The target is a DUF1642 domain-containing protein from Enterococcus faecalis.

Target sequence: MMNTNEKEQLYYVDFINDGDVHKRLILDHENGKYNIVDWSDNLIGLVQEMFTEQEIKAIDERYWPFAVKLEEE

Starting nanobody binder, numbered sequentially along the chain: QVQLQESGGGLVQAGGSLRLSCAASGRISSRFALGWFRQAPGTEREFVAAISWKNGNTYYADSVKGRFTISIDKAKNTVYLQMNSLKPEDTAVYYCAAWYAGRPIDNVDYWGQGTQVTVSS

Here is the predicted structure of the unmutated complex.
């Protein structure tokens, strides 16, 4: 992002998010495949867990209701 | 909003060591990875090493595994790259970078200005 300070809103996609079970969408960049995994804090260089709205809808429009907004710290 | 400033580059003989520092100014999100990329003349910028700001987990390019070590000092808002057993092919401008750890590593949000590392044979 060389020409702007604007950032697109990022989301997790969490299919199950209650106190006992967390199922999150990831994209594995080594094989290009999507998987659903339990919660994980550390995905550096292995997988993608944060997506834009356009990315989520391009995967499957039905995933959008499961988007969880990444809040600014 | 985040500014990154590298230091510690220089000229070193093959087999030698050098430690790079990258001081960040501004607020670093706990969700960021910080890391290093490098670019030799006539080549594309390539990934070197990364560390998660939150939990300290690391990831290295195959070409530097076992020789380079990335670390952080949260109190100083600084990331380090300890480079040991340096080879002439490590010669490059090294760039500090910051990005969301859950995004692809080519989605860098902030770049430093670069510091030159030259390894003579």
């Amino acid at each position: 992002m060389m020409n702007t300070n604007e950032k697109e809103q990022l989301y997790y996609v969490d299919f199950i998010n209650d106190g006992d079970v967390h199922k999150r969408l990831i994209l594995d960049h080594e094989n290009g495949k999507y998987n659903i995994v339990d919660w994980s804090d550390n995905l550096i260089g292995l997988v993608q867990e944060m997506f834009t709205e356009q990315e989520i809808k391009a995967i499957d429009e039905r995933y959008w209701p499961f988007a969880v907004k990444l809040e600014e710290e | 909003q985040v500014q990154l400033q590298e230091s510690g580059g220089g000229l070193v003989q093959a087999g030698g060591s050098l430690r790079l520092s990258c001081a960040a100014s501004g607020r670093i999100s706990s969700r960021f990875a910080l890391g290093w990329f490098r670019q030799a003349p006539g080549t594309e910028r390539e990934f070197v090493a990364a560390i998660s700001w939150k939990n300290g987990n690391t990831y290295y390019a195959d070409s530097v595994k076992g020789r380079f070590t990335i670390s952080i000092d949260k109190a100083k808002n600084t990331v380090y790259l300890q480079m040991n057993s340096l080879k002439p092919e490590d010669t490059a401008v090294y760039y500090c970078a910051a990005w969301y750890a859950g995004r692809p590593i080519d989605n860098v949000d902030y770049w430093g200005q670069g510091t030159q590392v030259t390894v003579s044979s």

Nothing here is measured in the laboratory: all structures and effects on binding are computed predictions.

## Trial 1: R103Y/P104G

In the binder's CDR3, R103 lies against target L10 and M50, hydrogen bonds to the M50 backbone and forms a salt bridge with E55. Its neighbor P104 rests on target H29 and Q48. The R103Y/P104G variant is predicted to bind far less avidly than the baseline, here the starting design. No reliable binding geometry emerges. Tyrosine cannot supply the salt bridge and glycine may loosen the loop, so either mutation could be responsible.

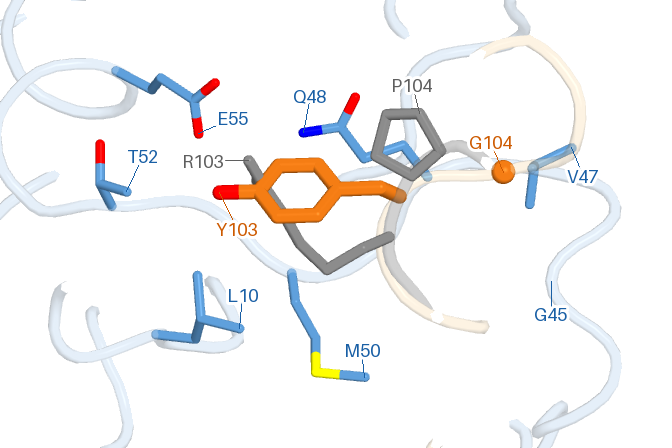
R103Y/P104G near target L10, Q48, M50 and E55, with old side chains in gray, new ones in orange and target residues in blue. The close-ups each come from a single predicted structure, whose polar contacts are dashed; some don't hold up in repeat predictions, and the text doesn't count them.

## Trial 2: S30H/Y59T

S30 in CDR1 hydrogen bonds to target E73 through both backbone and side chain, while Y59 in CDR2 covers target G45 and L46. Carrying S30H/Y59T, the binder is expected to underperform the baseline. Its placement on the target becomes uncertain. Threonine may be too short to replace the ring's contact, though the histidine could also contribute.

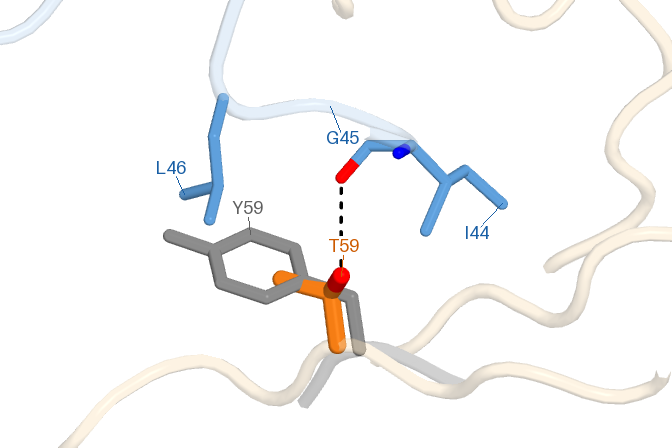
Y59T beside target I44, G45 and L46.

## Trial 3: F32E/G102S

F32 in CDR1 has no consistent target contact, whereas G102 in CDR3 pairs its backbone with that of target E49 and M50. The predicted effect of F32E/G102S on binding is unfavorable, and the complex is poorly defined. Serine can in principle retain backbone hydrogen bonds, so suspicion leans toward the glutamate, which might unsettle CDR1 or be repelled by this acidic target.

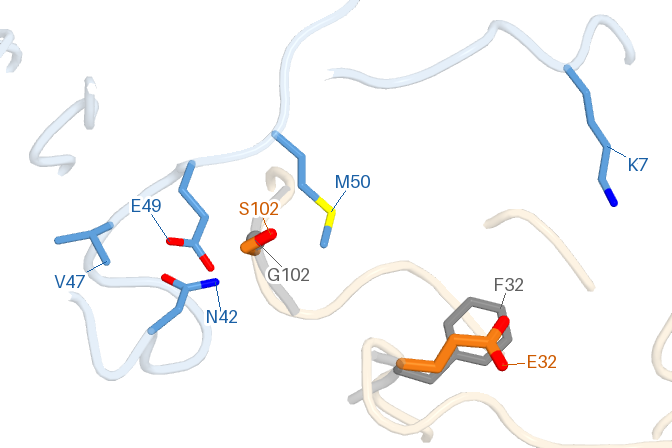
G102S and F32E with target K7, N42, V47, E49 and M50.

## Trial 4: R27L/I51V

R27 in CDR1 only grazes target E73, and I51 in CDR2 only grazes target I44. R27L/I51V likely makes the binder neither tighter nor looser, and the baseline stays. Neither new residue keeps a regular contact, suggesting that these marginal touches contribute little.

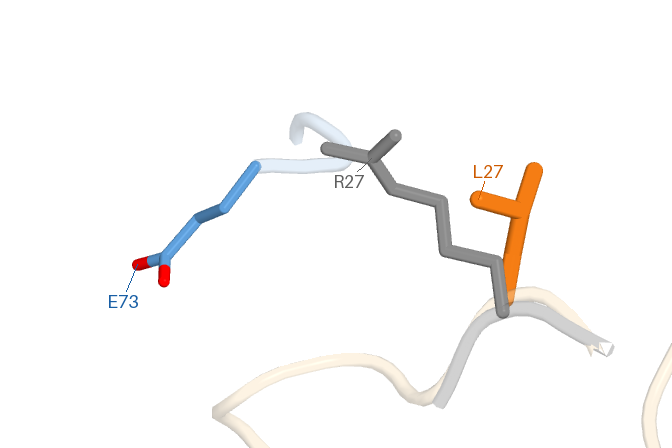
R27L near target E73.

## Trial 5: S52D/R103S/V108D

S52 in CDR2 sits against target I44, R103 engages target L10, M50 and E55, and V108 in CDR3 has no stable contact. S52D/R103S/V108D leaves a much weaker predicted binder, with no dependable docked arrangement. Serine lacks arginine's reach and charge, and an aspartate beside the hydrophobic I44 would be costly to strip of water. Both are plausible causes, as is the added negative charge overall.

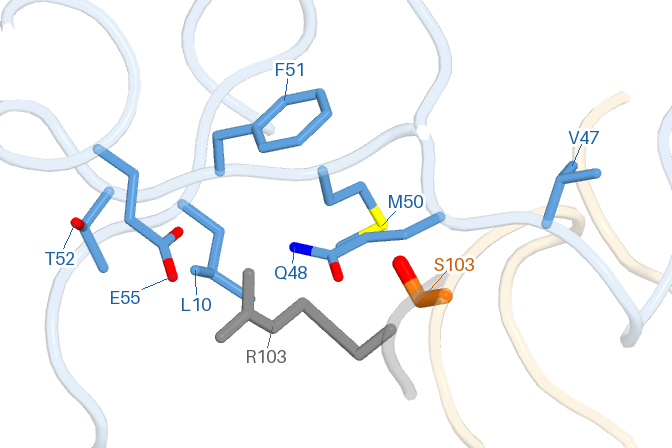
R103S with target L10, M50, F51 and E55.

## Trial 6: Y59H/G102R

Y59 lies over target G45 and L46, and G102 holds the backbone pairing with target E49 and M50. Predicted affinity following Y59H/G102R turns out far lower. The new contacts cannot be assigned with confidence. A long arginine may not fit where the two backbones approach so closely, and histidine offers a smaller, more polar surface than tyrosine.

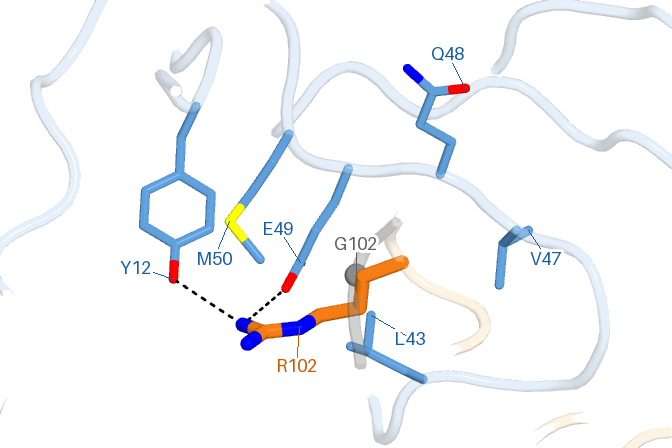
G102R among target Y12, V47, Q48, E49 and M50.

## Trial 7: S30P/N55D/G102S

S30 hydrogen bonds to target E73, N55 in CDR2 leans on target N42, and G102 pairs with the target backbone. The S30P/N55D/G102S variant is likely to bind about as well as the baseline and is not adopted.

P30 loses the E73 bonds and D55 only brushes N42. S102 keeps the backbone pairing, nestles against target E49 and M50 and adds a hydrogen bond to E49, while the backbone of binder D109 bonds to target K7. Gains may offset losses. Serine appears to fit at 102, which points further toward F32E in trial 3.

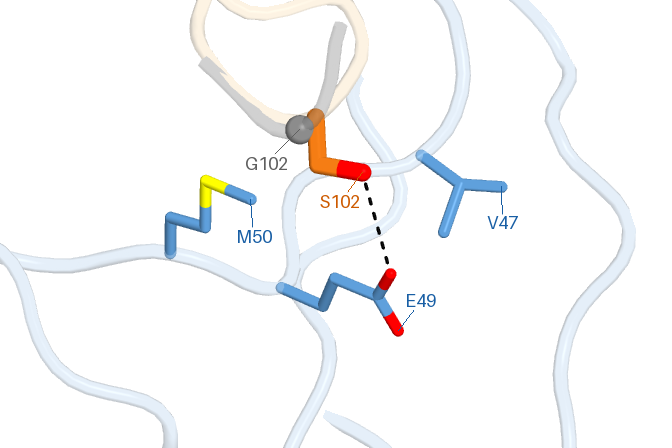
G102S beside target V47, E49 and M50.

## Trial 8: Y59E/Y100G

Two binder tyrosines change: Y59, on target G45 and L46, and Y100 in CDR3, on target L10, M50 and L70. With Y59E/Y100G, the binder is predicted to fall far short of the baseline, and it finds no convincing position. Glycine probably leaves the hydrophobic patch uncovered, while glutamate brings charge to a largely nonpolar contact.

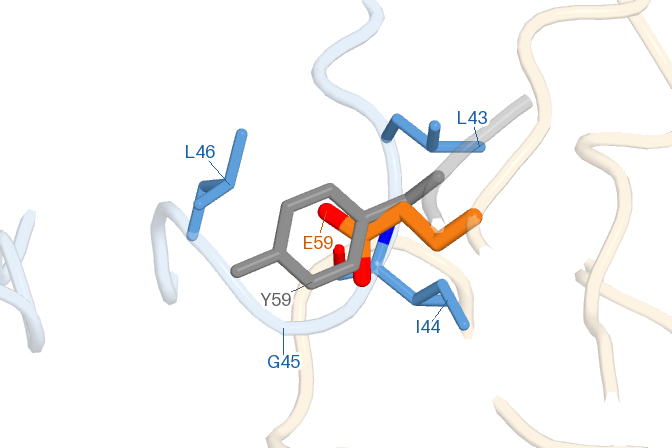
Y59E near target L43, I44, G45 and L46.

## Trial 9: N57R/N107D/V108P

N57 in CDR2 lightly touches target N42 and I44, while N107 and V108 in CDR3 make no lasting contact. For N57R/N107D/V108P the computed verdict on binding is neutral, so the baseline stands. R57 reaches target D41, though without a salt bridge, and binder S30 loses its backbone bond to target E73. D107 and P108 remain uninvolved, which may explain why they are tolerated.

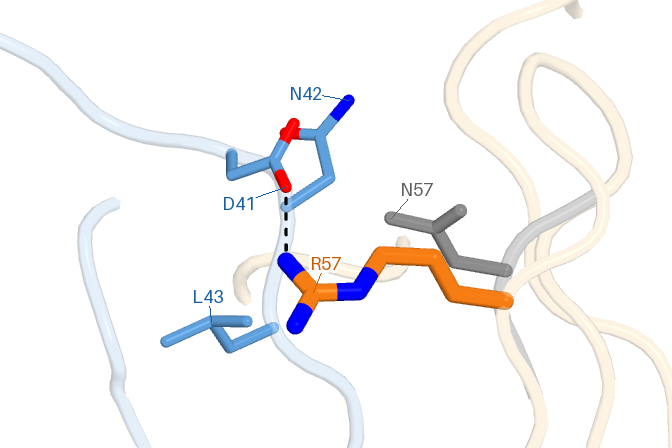
N57R with target D41, N42 and L43.

## Trial 10: R31D/R103Y

R31 in CDR1 lies along target M50 and L70, bonds to the E71 backbone and forms a salt bridge with E73. R103 forms the bridge to target E55. R31D/R103Y likely makes the binder far looser than the baseline, and no trustworthy complex results. Both arginines are lost together, and aspartate probably adds repulsion near the target's acidic tail.

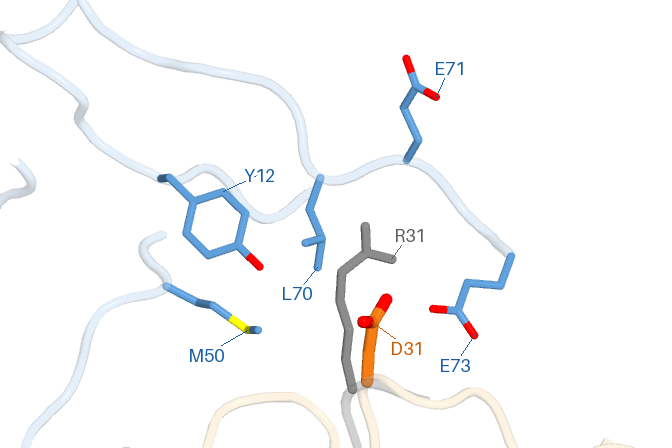
R31D, overlaid on the baseline's pose, with target M50, L70, E71 and E73.

## Trial 11: S30Y/N55H/Y110Q

S30 bonds to target E73, N55 contacts target N42, and Y110 in CDR3 skims target K7. S30Y/N55H/Y110Q is expected to leave the binder weaker. Its orientation is unresolved, so contacts cannot explain the loss. As in trial 2, a ring at position 30 accompanies a decline, hinting that bulk is unwelcome there.

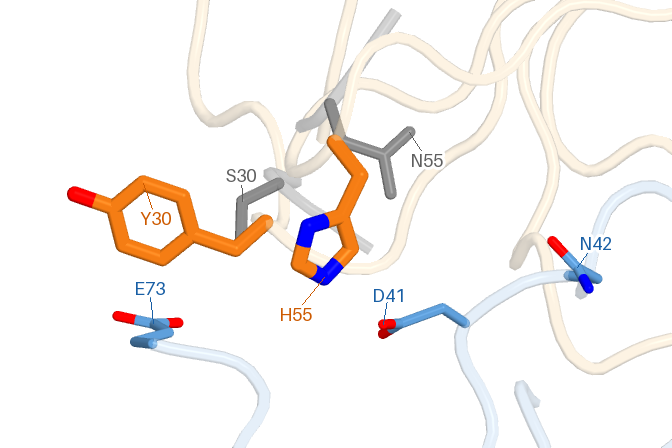
N55H and S30Y near target D41, N42 and E73.

## Trial 12: Y100F/Y110T

Y100 covers target L10, M50 and L70, while Y110 has only its slight touch on target K7. After Y100F/Y110T, computed affinity is lower and the binding mode is uncertain. Phenylalanine keeps the ring, so the missing hydroxyl may matter, although Y100 has no hydrogen bond to the target in this baseline. Threonine at 110 could equally be responsible.

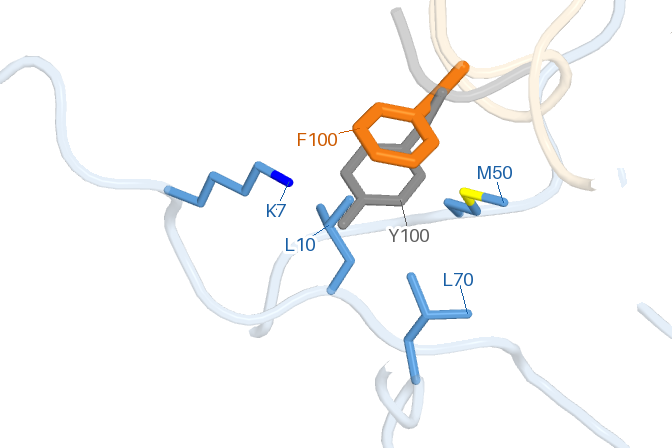
Y100F with target K7, L10, M50 and L70.

## Trial 13: F32W/P104F

F32 has no regular partner on the target, and P104 rests on target H29 and Q48. The F32W/P104F variant is predicted to bind about as avidly as the baseline, which is retained. W32 still makes no steady contact, and F104 lies against H29 alone. Proline thus seems dispensable at 104, at least when a ring replaces it.

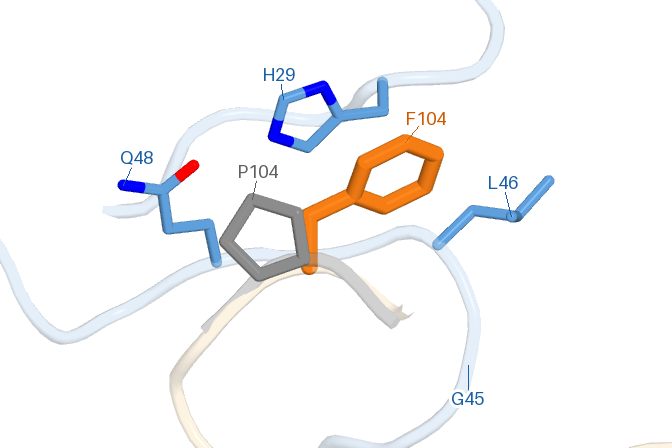
P104F beside target H29, G45, L46 and Q48.

## Trial 14: R31H/Y110E

R31 contacts target M50, L70 and the E71 backbone and pairs its charge with E73, while Y110 grazes target K7. Carrying R31H/Y110E, the binder is predicted to outperform the baseline, and this variant becomes the new baseline.

H31 keeps the L70 contact and the E71 backbone bond but gives up M50 and the salt bridge. Binder S30 also releases target E73, while binder Y100 gains a hydrogen bond to target E72. The target's tail may settle better around the compact histidine. E110 barely reaches K7, although attraction between their charges could help, and neither mutation can be credited alone.

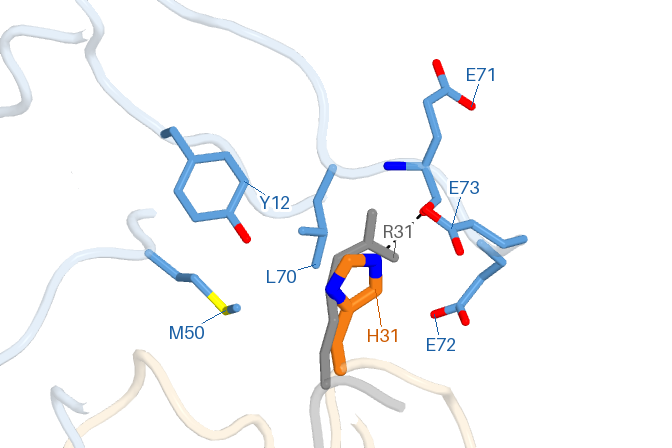
R31H with target M50, L70, E71, E72 and E73.

## Trial 15: Y100R/R103Y

Y100 now bonds to target E72 as well as covering L10, M50 and L70, and R103 still bridges to target E55. The prediction for Y100R/R103Y is strongly unfavorable, with no well-defined complex. The swap preserves composition and net charge, suggesting that placement is what counts: the ring on the hydrophobic patch and the positive charge within reach of E55.

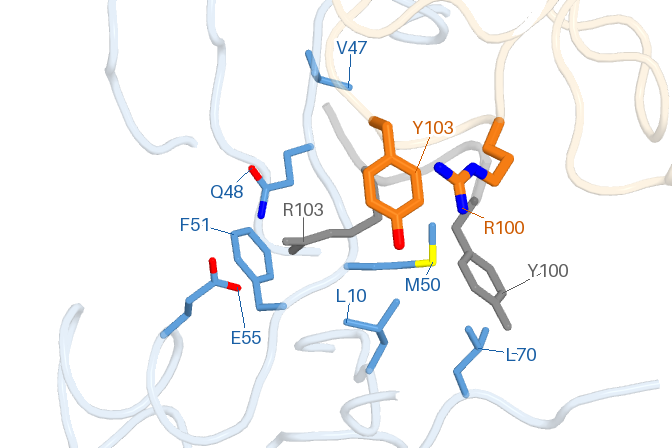
R103Y and Y100R among target L10, M50, E55 and L70.

## Trial 16: S29D/G102P

S29 in CDR1 hydrogen bonds to target E72, and G102 pairs with the backbone of target E49 and M50. S29D/G102P likely loosens binding greatly, and the binder cannot be placed reliably. Proline lacks the backbone NH that glycine and serine offer, so it probably disrupts the pairing. Aspartate may also repel E72.

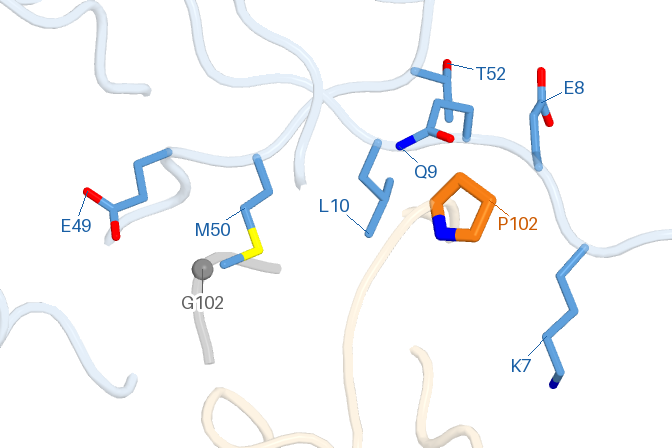
G102P, overlaid on the baseline's pose, with target L10, E49, M50 and T52.

## Trial 17: A50L/Y59W

A50 in CDR2 just touches target I44, and Y59 in this baseline lies on target I44 and G45. A50L/Y59W leaves the binder weaker in the prediction.

L50 makes no consistent contact and W59 only brushes target L46. Binder K54 gains a salt bridge to target D41, and binder N57 bonds to the backbone of target N42 and I44. However, binder P104 and I105 lose their contacts with target H29 and G45, respectively. The larger side chains may shift the binder at the expense of close packing.

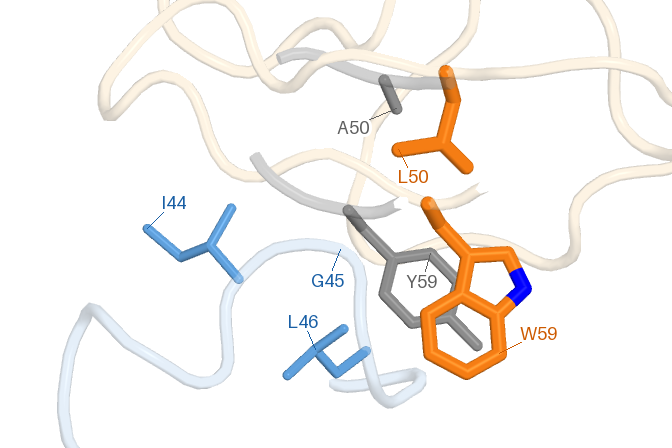
Y59W and A50L beside target I44, G45 and L46.

## Trial 18: S52A/Y59F/N107D

S52 now only grazes target I44, Y59 covers target I44 and G45, and N107 has no stable contact. Predicted affinity following S52A/Y59F/N107D turns out higher, and all three mutations join the baseline. A52 and F59 both sit against I44, while D107 remains without a partner. Removing two hydroxyls plausibly suits this hydrophobic side chain, though the individual contributions are unknown.

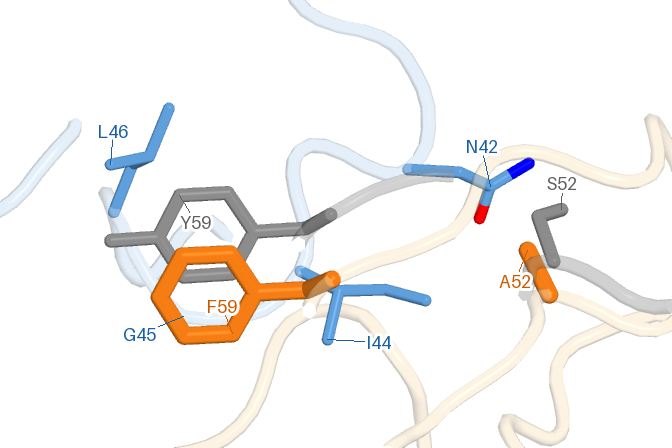
Y59F and S52A with target N42, I44, G45 and L46.

## Trial 19: A33L/W99K

A33 in CDR1 sits against target I44, and W99 in CDR3 makes no steady target contact. The A33L/W99K variant is predicted to bind far more avidly than the baseline and replaces it.

L33 only grazes target G45 and K99 has no regular partner, so their own contacts do not explain the gain. Elsewhere, binder K54 forms a salt bridge with target D41, and binder N55 and N57 bond to the backbones of target D41 and N42, respectively. Binder A50, Y100 and I105 lose contact with target I44, L70 and G45, in that order. The pair may reshape the loops, and lysine may suit the acidic target. Similar CDR2 bonds appeared in trial 17, so they are unlikely to be the whole explanation.

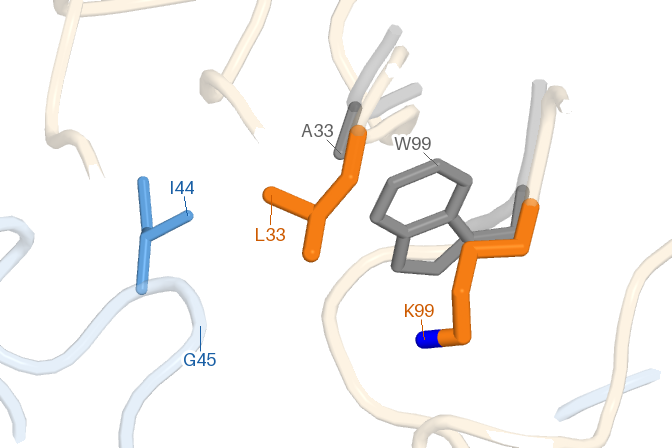
A33L and W99K near target I44 and G45.

## The resulting design

The best design overall carries R31H/A33L/S52A/Y59F/W99K/N107D/Y110E. It has a confidently modelled interface and is predicted to bind far better than the starting nanobody.

Final sequence: QVQLQESGGGLVQAGGSLRLSCAASGRISSHFLLGWFRQAPGTEREFVAAIAWKNGNTFYADSVKGRFTISIDKAKNTVYLQMNSLKPEDTAVYYCAAKYAGRPIDDVDEWGQGTQVTVSS

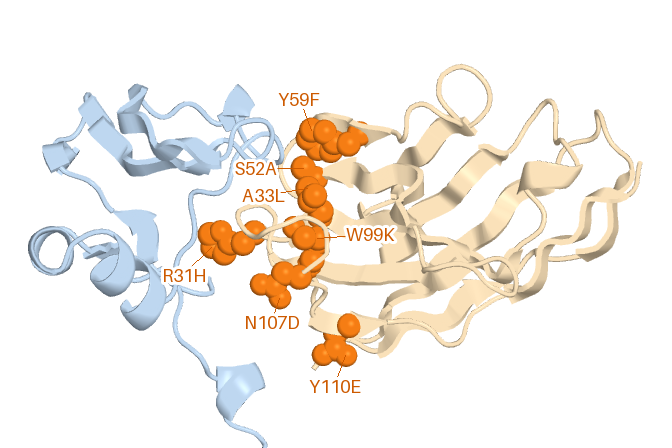
The whole final complex, with the target in pale blue, the binder in pale orange and side chains that differ from the start as orange spheres.

The predictions favor keeping the core of CDR3: tyrosine at 100 against target L10 and M50 with its hydroxyl toward E72, glycine or serine at 102 for backbone pairing with target E49 and M50, and arginine at 103 to cover L10 and M50 and reach E55. Position 104 accepts proline or phenylalanine.

In CDR1, they favor histidine at 31 against target M50, L70 and the E71 backbone, with S29 and R27 meeting target E72 and E73. In CDR2, they favor a small nonpolar residue at 52, phenylalanine at 59 over the target's I44 to L46 loop, lysine at 54 for target D41, and asparagines at 55 and 57 for the nearby target backbone. L33 and K99 are best kept as a pair.

The predictions argue against replacing Y100 or R103, proline or arginine at 102, rings at 30, and smaller polar residues or tryptophan at 59. They also discourage acidic residues at 29, 31, 32, 52 and 59, although these are accommodated at 107 and 110. Because every trial combines mutations, each of these preferences remains an inference.